Minibinder variants against peroxynitrite isomerase

The target is peroxynitrite isomerase, with the sequence: MIEIPTDLPADLVPLSWLIGVWEGTGVIDYEADGRTFSGEFAHSVSFSHDGGDFLNYSARAWLLDGDDRRPLVSETGYWRVPRPATDADAGPALLPPTEAAPPRTADDVETLRTAEGGFPLEVSLAHSNGVLELYLGQVRGPRIDLASDAVVRTAGAKPYASATRIYGLVDDHLLWAWDIAAFGRELASHASARLARAE

The starting design is an 84-residue minibinder: SNFSIRQRDFLDFLEETLANPNLTEEYKDMIIEFIKRELRNYTAEQIEAMMAELRRRAADSPNPAFVEEILRVFQERKEELERQ

Here is the predicted structure of the unmutated complex.
């Protein structure tokens, strides 16, 4: 019998329900600037951690076209409950901490809880097509609400100005809905998905 | 049917959800929030058509009180749109 006693870092407890691999499908339904988008996609989402205070996130999607699967934009990034950095924290970049500190506790994390009863959430994402996004929002139990705080596009990226997302765990499925302001259209829904935990 | 792919997916989600006899109150609250967000995408006429279809699909739901709560959320959004 192999026993791997790994405690979840206290800072990840509010996000613990996300950890794992999720697979399922979603739908696209969107119109902007004379363009019509409609379809069903296969979708895979992964949340993992390395014992720190953030989750690694990646997501892939493939448009379903009969028996064919055509790749859609991928994204990757980090999800965390933000807090003020101290000299005991690493960063910026590869700079090491300059002080030692004991491991953070559940009481430390509880100080971050908002008046609404959830925790603040910071999500940094890179799309495979030259879009970078910073989301701010909250996690409240098995529910996450995000709104873009900043979007940066490389010169060749298509128009994409802002976004909102919700994530939730319902009946052992990860659900999300994603609204975008793209192609000059104001914020509107374009995609949603429902994913089962893989394995 | 005049339902878009997104409307059909939403109705399928609701039907599957309302067939589950083991919904917790926490999950019901979150389902309502997803519904409210999704309803922002539709006209009053689309909402009315989906209400009729939901009544048909959920007629035998083990969650009749929750079906009625969802229909009230649809009705409230429809009325909000009609006032604009």
């Amino acid at each position: 019998m192999i026993e791997i006693p790994t405690d979840l870092p206290a800072d990840l407890v509010p996000l613990s329900w996300l950890i794992g691999v999720w697979e399922g499908t979603g739908v696209i339904d969107y119109e902007a600037d004379g363009r019509t988008f409609s379809g069903e996609f296969a979708h895979s989402v992964s949340f993992s951690h390395d014992g720190g205070d953030f989750l690694n996130y990646s997501a892939r999607a493939w448009l379903l076209d009969g028996d064919d699967r055509r790749p859609l934009v991928s994204e990757t990034g980090y999800w965390r409950v933000p807090r003020p950095a101290t000299d005991a924290d690493a960063g910026p970049a590869l700079l090491p901490p300059t002080e030692a500190a004991p491991p953070r506790t559940a009481d430390d994390v509880e100080t971050l809880r908002t008046a609404e009863g959830g925790f603040p959430l910071e999500v940094s994402l890179a799309h495979s097509n030259g879009v970078l996004e910073l989301y701010l929002g909250q996690v409240r139990g098995p529910r996450i609400d995000l709104a873009s705080d900043a979007v940066v596009r490389t010169a060749g990226a298509k128009p994409y100005a802002s976004a909102t997302r919700i994530y939730g765990l319902v009946d052992d499925h990860l659900l999300w809905a994603w609204d975008i302001a793209a192609f000059g259209r104001e914020l509107a829904s374009h995609a949603s998905a429902r994913l089962a935990r893989a394995e | 049917s005049n339902f878009s792919i997104r409307q059909r997916d939403f109705l399928d989600f609701l039907e599957e959800t309302l067939a589950n006899p083991n919904l917790t109150e926490e999950y019901k609250d979150m389902i309502i929030e997803f519904i409210k967000r999704e309803l922002r995408n539709y006209t009053a006429e689309q909402i009315e058509a989906m209400m009729a279809e939901l009544r048909r699909r959920a007629a035998d739901s083990p969650n009749p009180a929750f079906v009625e709560e969802i229909l009230r959320v649809f009705q409230e959004r429809k009325e909000e749109l009609e006032r604009q």

All structures and outcomes described here are computed predictions rather than measurements.

The first variant makes the changes N20→K and R37→Q, and its predicted engagement of the target wanes. In the starting design, loop residue N20 hydrogen-bonds to target D171, while R37 on helix 2 hydrogen-bonds to target T164, lies against I166 and forms a salt bridge with D179. Glutamine cannot keep that charge pairing, which may matter, but the variant has no reliable modelled placement to inspect. The starting design remains the working design.

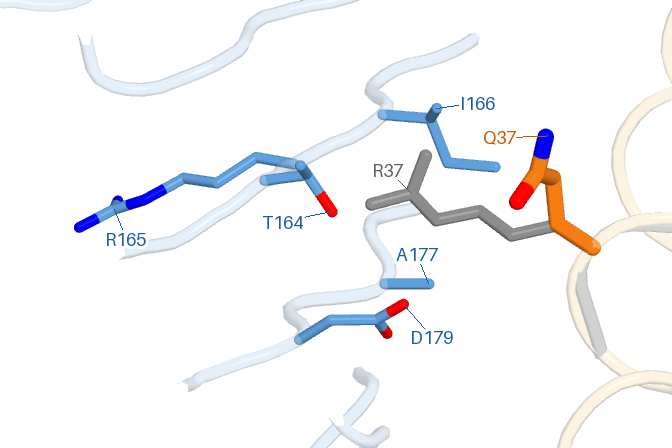
R37→Q overlaid on the starting pose near target T164, I166 and D179, with the old side chain gray, the new one orange and target residues blue. Here and below, any dashes link polar atoms that lie close in one sampled model; the description keeps to bonds found in a majority of the models.

Following R6→L and R37→L, the complex is predicted to show impaired binding. R6, on helix 1, normally rests against target D29 and hydrogen-bonds to S189. Leucine side chains offer neither hydrogen bonds nor charge, so the loss of polar anchors on both helices may explain why this variant cannot be placed with confidence.

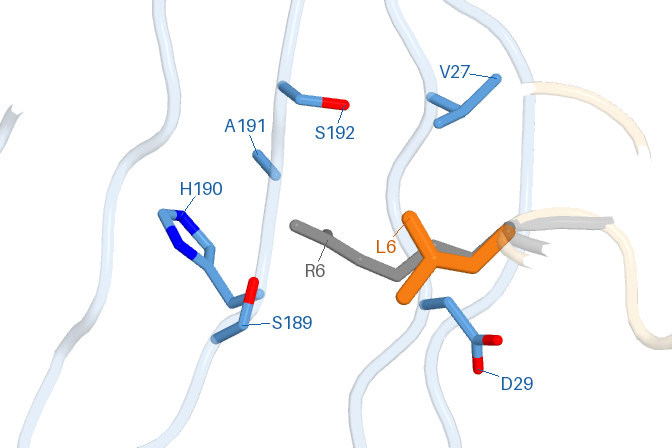
R6→L overlaid on the starting pose near target V27, D29 and S189.

If I5→N, F13→L and N20→Y are tested together, they should come out behind the working design. On helix 1, I5 only grazes target V27, S38 and G39, and F13 leans on target L175. The variant alters both nonpolar side chains and replaces the asparagine bonded to target D171. Its position on the target is uncertain, and no single change can be blamed.

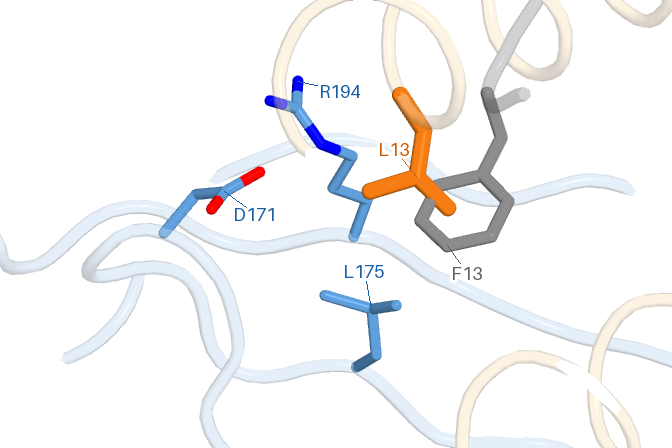
F13→L beside target D171, L175 and R194.

With R6→L, F13→V and Y27→Q, predicted engagement weakens. The binder gives up the arginine that bonds to target S189, shortens the side chain facing L175, and replaces a helix 2 tyrosine that just brushes target L169, V170 and D171. No dependable arrangement emerges to show what the new residues do.

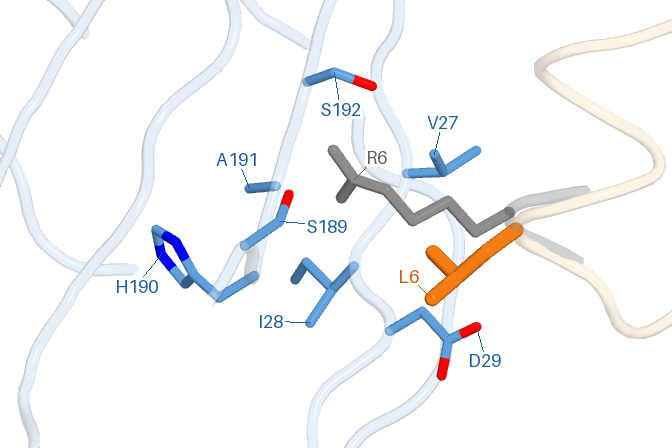
R6→L overlaid on the starting pose near target I28, D29, S189 and H190.

After F13→Y, E26→M and R37→K, the modelled complex shows poorer binding. E26, on helix 2, sits against target P142 in the working design. Tyrosine keeps the ring at position 13 and lysine keeps the charge at 37, yet the binder no longer docks convincingly. Lysine may be unable to bridge target T164 and D179 as arginine does, though either other change could be responsible.

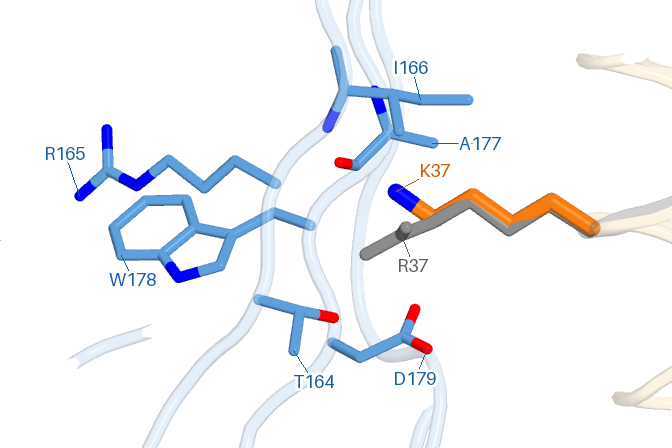
R37→K overlaid on the starting pose near target T164, I166 and D179.

Tested alone, E26→H should fall behind the working design. The glutamate's contact with target P142 gives way to an unresolved binding mode. That contact does not explain the result by itself, although the loss of negative charge or the introduction of a rigid ring may contribute.

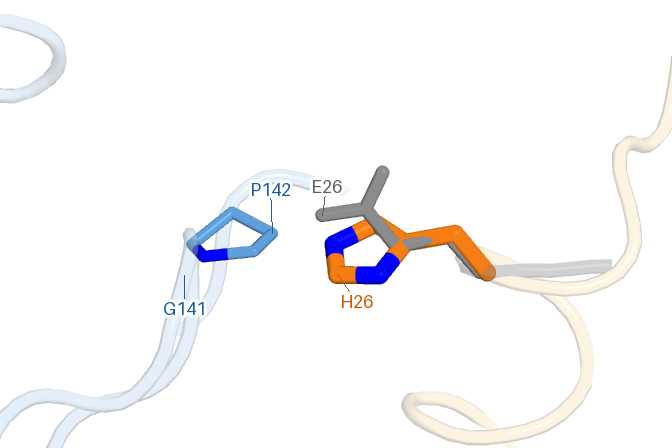
E26→H overlaid on the starting pose beside target G141 and P142.

Engagement by the variant with N20→D and E26→R is predicted to decline. Aspartate would put a negative charge where N20 hydrogen-bonds to the acidic target D171, and arginine reverses the charge beside target P142. Either could be unfavorable, but the modelled placement is too uncertain to tell.

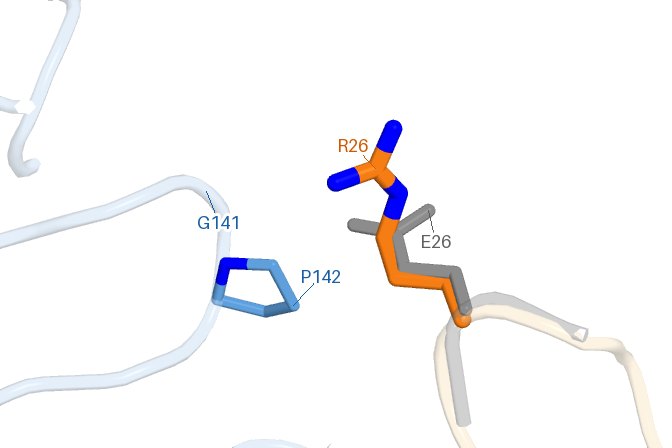
E26→R overlaid on the starting pose beside target G141 and P142.

Following Y27→E, the complex shows greatly improved predicted binding. Where tyrosine only skims the surface, E27 packs against target V170 and hydrogen-bonds to the backbone of D171. A carboxylate is a good acceptor for a backbone NH, which probably explains how an acidic side chain can help beside an acidic target residue. This variant becomes the working design.

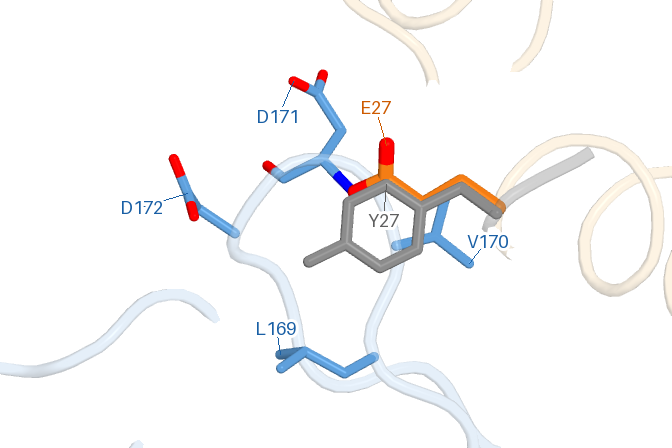
Y27→E beside target L169, V170, D171 and D172.

If M30→K is tested, it should come out far behind the working design. M30, on helix 2, lies across target R143, G168 and V170, whereas the lysine variant finds no well-defined position. Lysine likely brings a positive charge into a snug, largely nonpolar contact next to the positive R143 of the target. Methionine stays.

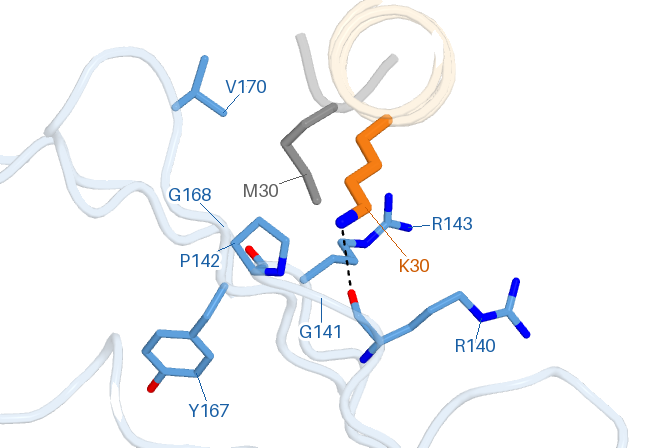
M30→K among target P142, R143, G168 and V170.

With D9→F and F13→T, predicted engagement intensifies. D9 on helix 1 touches only target V27, but F9 spreads over T25, G26, V27 and A193. The absence of a side chain on target G26 plausibly leaves room for a ring to lie on the sheet. Binder position 13 trades target L175 for R194, and binder I5 now settles against target V27. The broader contact at position 9 is an attractive explanation, though it is not isolated. Both changes enter the working design.

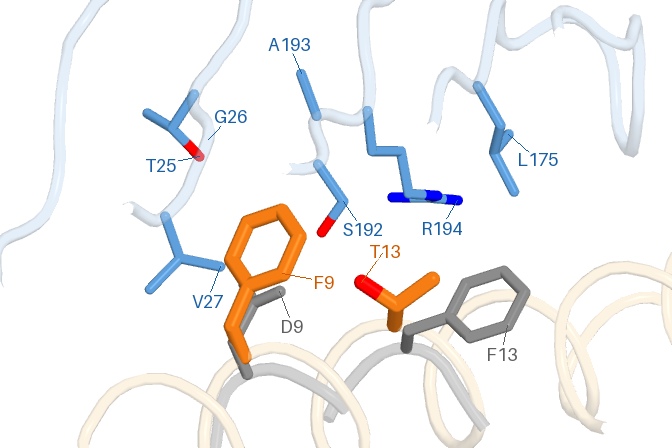
D9→F and F13→T near target T25, G26, V27, L175, A193 and R194.

Following R6→T, R37→Y and R40→H, predicted binding is severely impaired. T6 keeps contact with target D29 but loses V27 and the hydrogen bond to S189. Y37 hydrogen-bonds to target T164 and the D179 backbone and packs widely, including against R165, I166 and A177, but the salt bridge is gone. On helix 2, R40 hardly reaches target D179, and H40 makes no lasting contact. Binder N41 gains contact with target S189, while binder M30 leaves P142. The extra packing apparently cannot make up for the lost arginines, and none of these changes is kept.

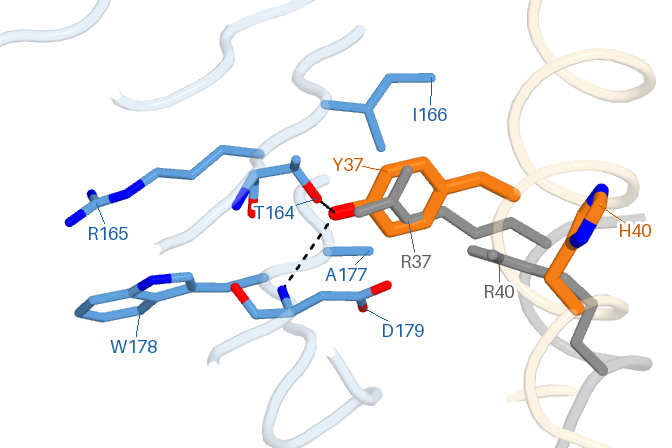
R37→Y and R40→H near target T164, R165, I166, A177 and D179.

If E26→Q is tested, it should come out level with the working design. Glutamine rests on target P142 just as glutamate does, so the charge seems dispensable in this background. Shape may matter more, given the histidine result, although that comes from the starting design. E26 is retained.

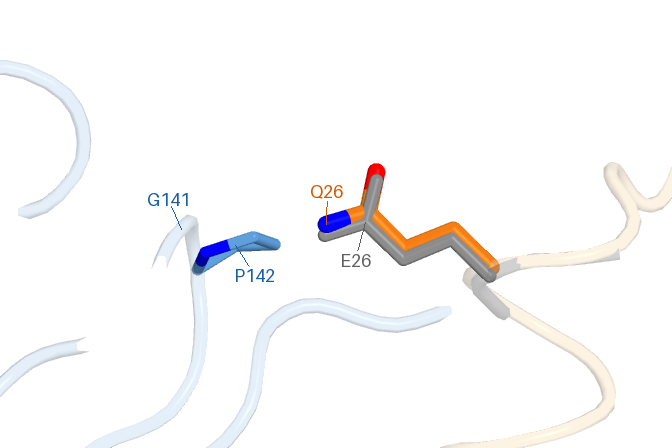
E26→Q beside target G141 and P142.

Engagement by the variant with F9→Y, E27→D and I31→L is predicted to strengthen. Y9 keeps the ring's packing and adds hydrogen bonds to the side chain of target T25 and the backbones of T25 and R194. The shorter D27 still bonds to the target D171 backbone, and L31 on helix 2 meets target V170 as isoleucine does. Binder loop residue L23 gains contact with target D171, while M30 loses target P142. The new hydrogen bonds may contribute, but the three changes share the result, and all pass into the working design.

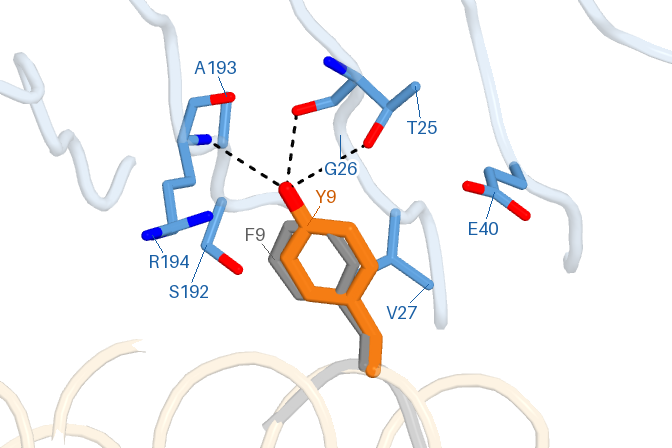
F9→Y near target T25, G26, V27, A193 and R194.

Following I5→L, Y9→F and M30→I, the complex shows essentially unchanged predicted binding. L5 adds target E40 to the contacts with V27 and G39, and F9 keeps the packing but loses the tyrosine's hydrogen bonds. I30 holds target G168 and V170 while exchanging R143 and I166 for P142, and binder D27 gains contact with V170. Either the hydroxyl matters little or the other changes offset its loss. The working design stays as it is.

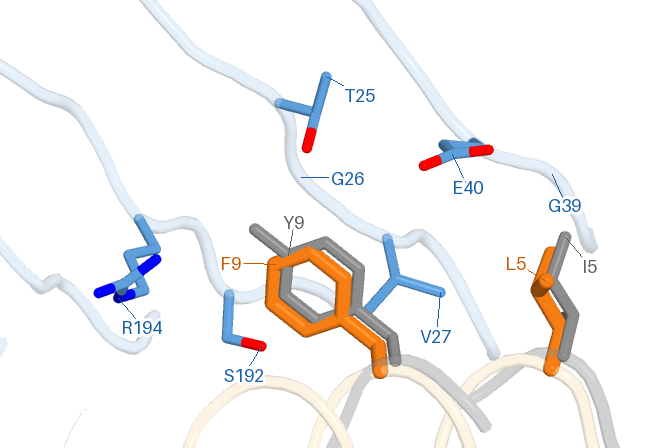
Y9→F and I5→L near target T25, G26, V27, G39 and E40.

Tested together, Y9→G, T13→W and N41→D should come out behind the working design. Glycine loses all of the tyrosine's contacts, and binder I5 slips off target V27. In return, W13 reaches target L175 as well as R194, and D41 on helix 2 hydrogen-bonds to target S189, which N41 only brushes. Binder R6 and R40 also gain salt bridges with target D29 and D179, respectively. These gains seem not to repay the missing ring, though the other changes may carry costs of their own. The variant is set aside.

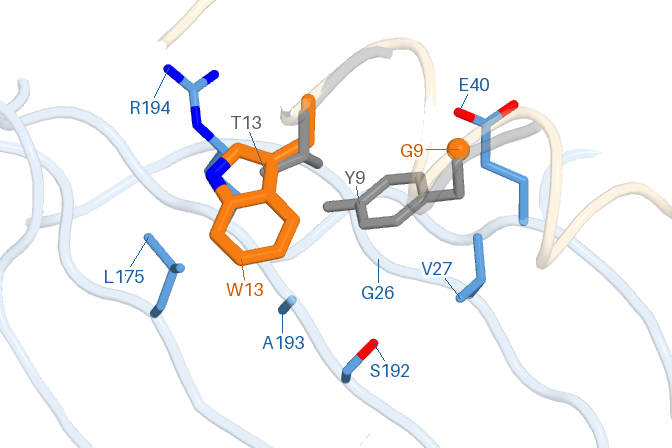
Y9→G and T13→W near target G26, V27, L175, A193 and R194.

The best design overall differs from the start by D9→Y, F13→T, Y27→D and I31→L. It ranks far above the start and has a confidently predicted interface. Its sequence is: SNFSIRQRYFLDTLEETLANPNLTEEDKDMLIEFIKRELRNYTAEQIEAMMAELRRRAADSPNPAFVEEILRVFQERKEELERQ

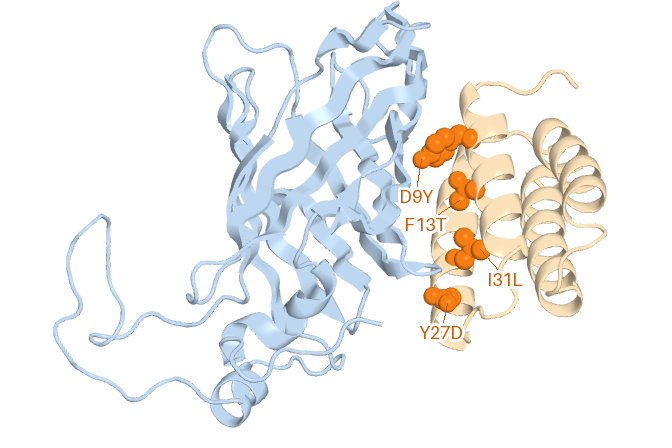
The whole final complex, with the target pale blue, the binder pale orange and the side chains that differ from the start shown as orange spheres.

The predictions favor a binder that lays two helices across the target's strands, combining nonpolar packing with well-placed polar anchors. The clearest preference is at binder position 27, where glutamate or aspartate can accept a hydrogen bond from the target D171 backbone. Position 9 appears to want an aromatic ring, tyrosine or phenylalanine, over target T25, G26, V27 and A193. With that ring present, threonine suffices at 13. Nonpolar residues at binder positions 30 and 31 suit the patch around target V170, as one at position 5 suits target V27 and G39.

The favored design also keeps R37 against target T164 and D179, R6 against target S189, and N20 against target D171. Every variant replacing one of these ranks lower, though always with other changes present. Glutamate or glutamine serves at 26, beside target P142. Binder F34 covers target I166, Y167, G168, L175 and W176, and binder E16 and E33 form salt bridges with target R194 and R143, respectively, but these positions are never varied.

The predictions argue against lysine at 30 and histidine at 26 and, less directly, against removing the ring at 9 or the arginines at 6 and 37. Added contacts do not make a better predicted binder here when they come at the expense of those anchors.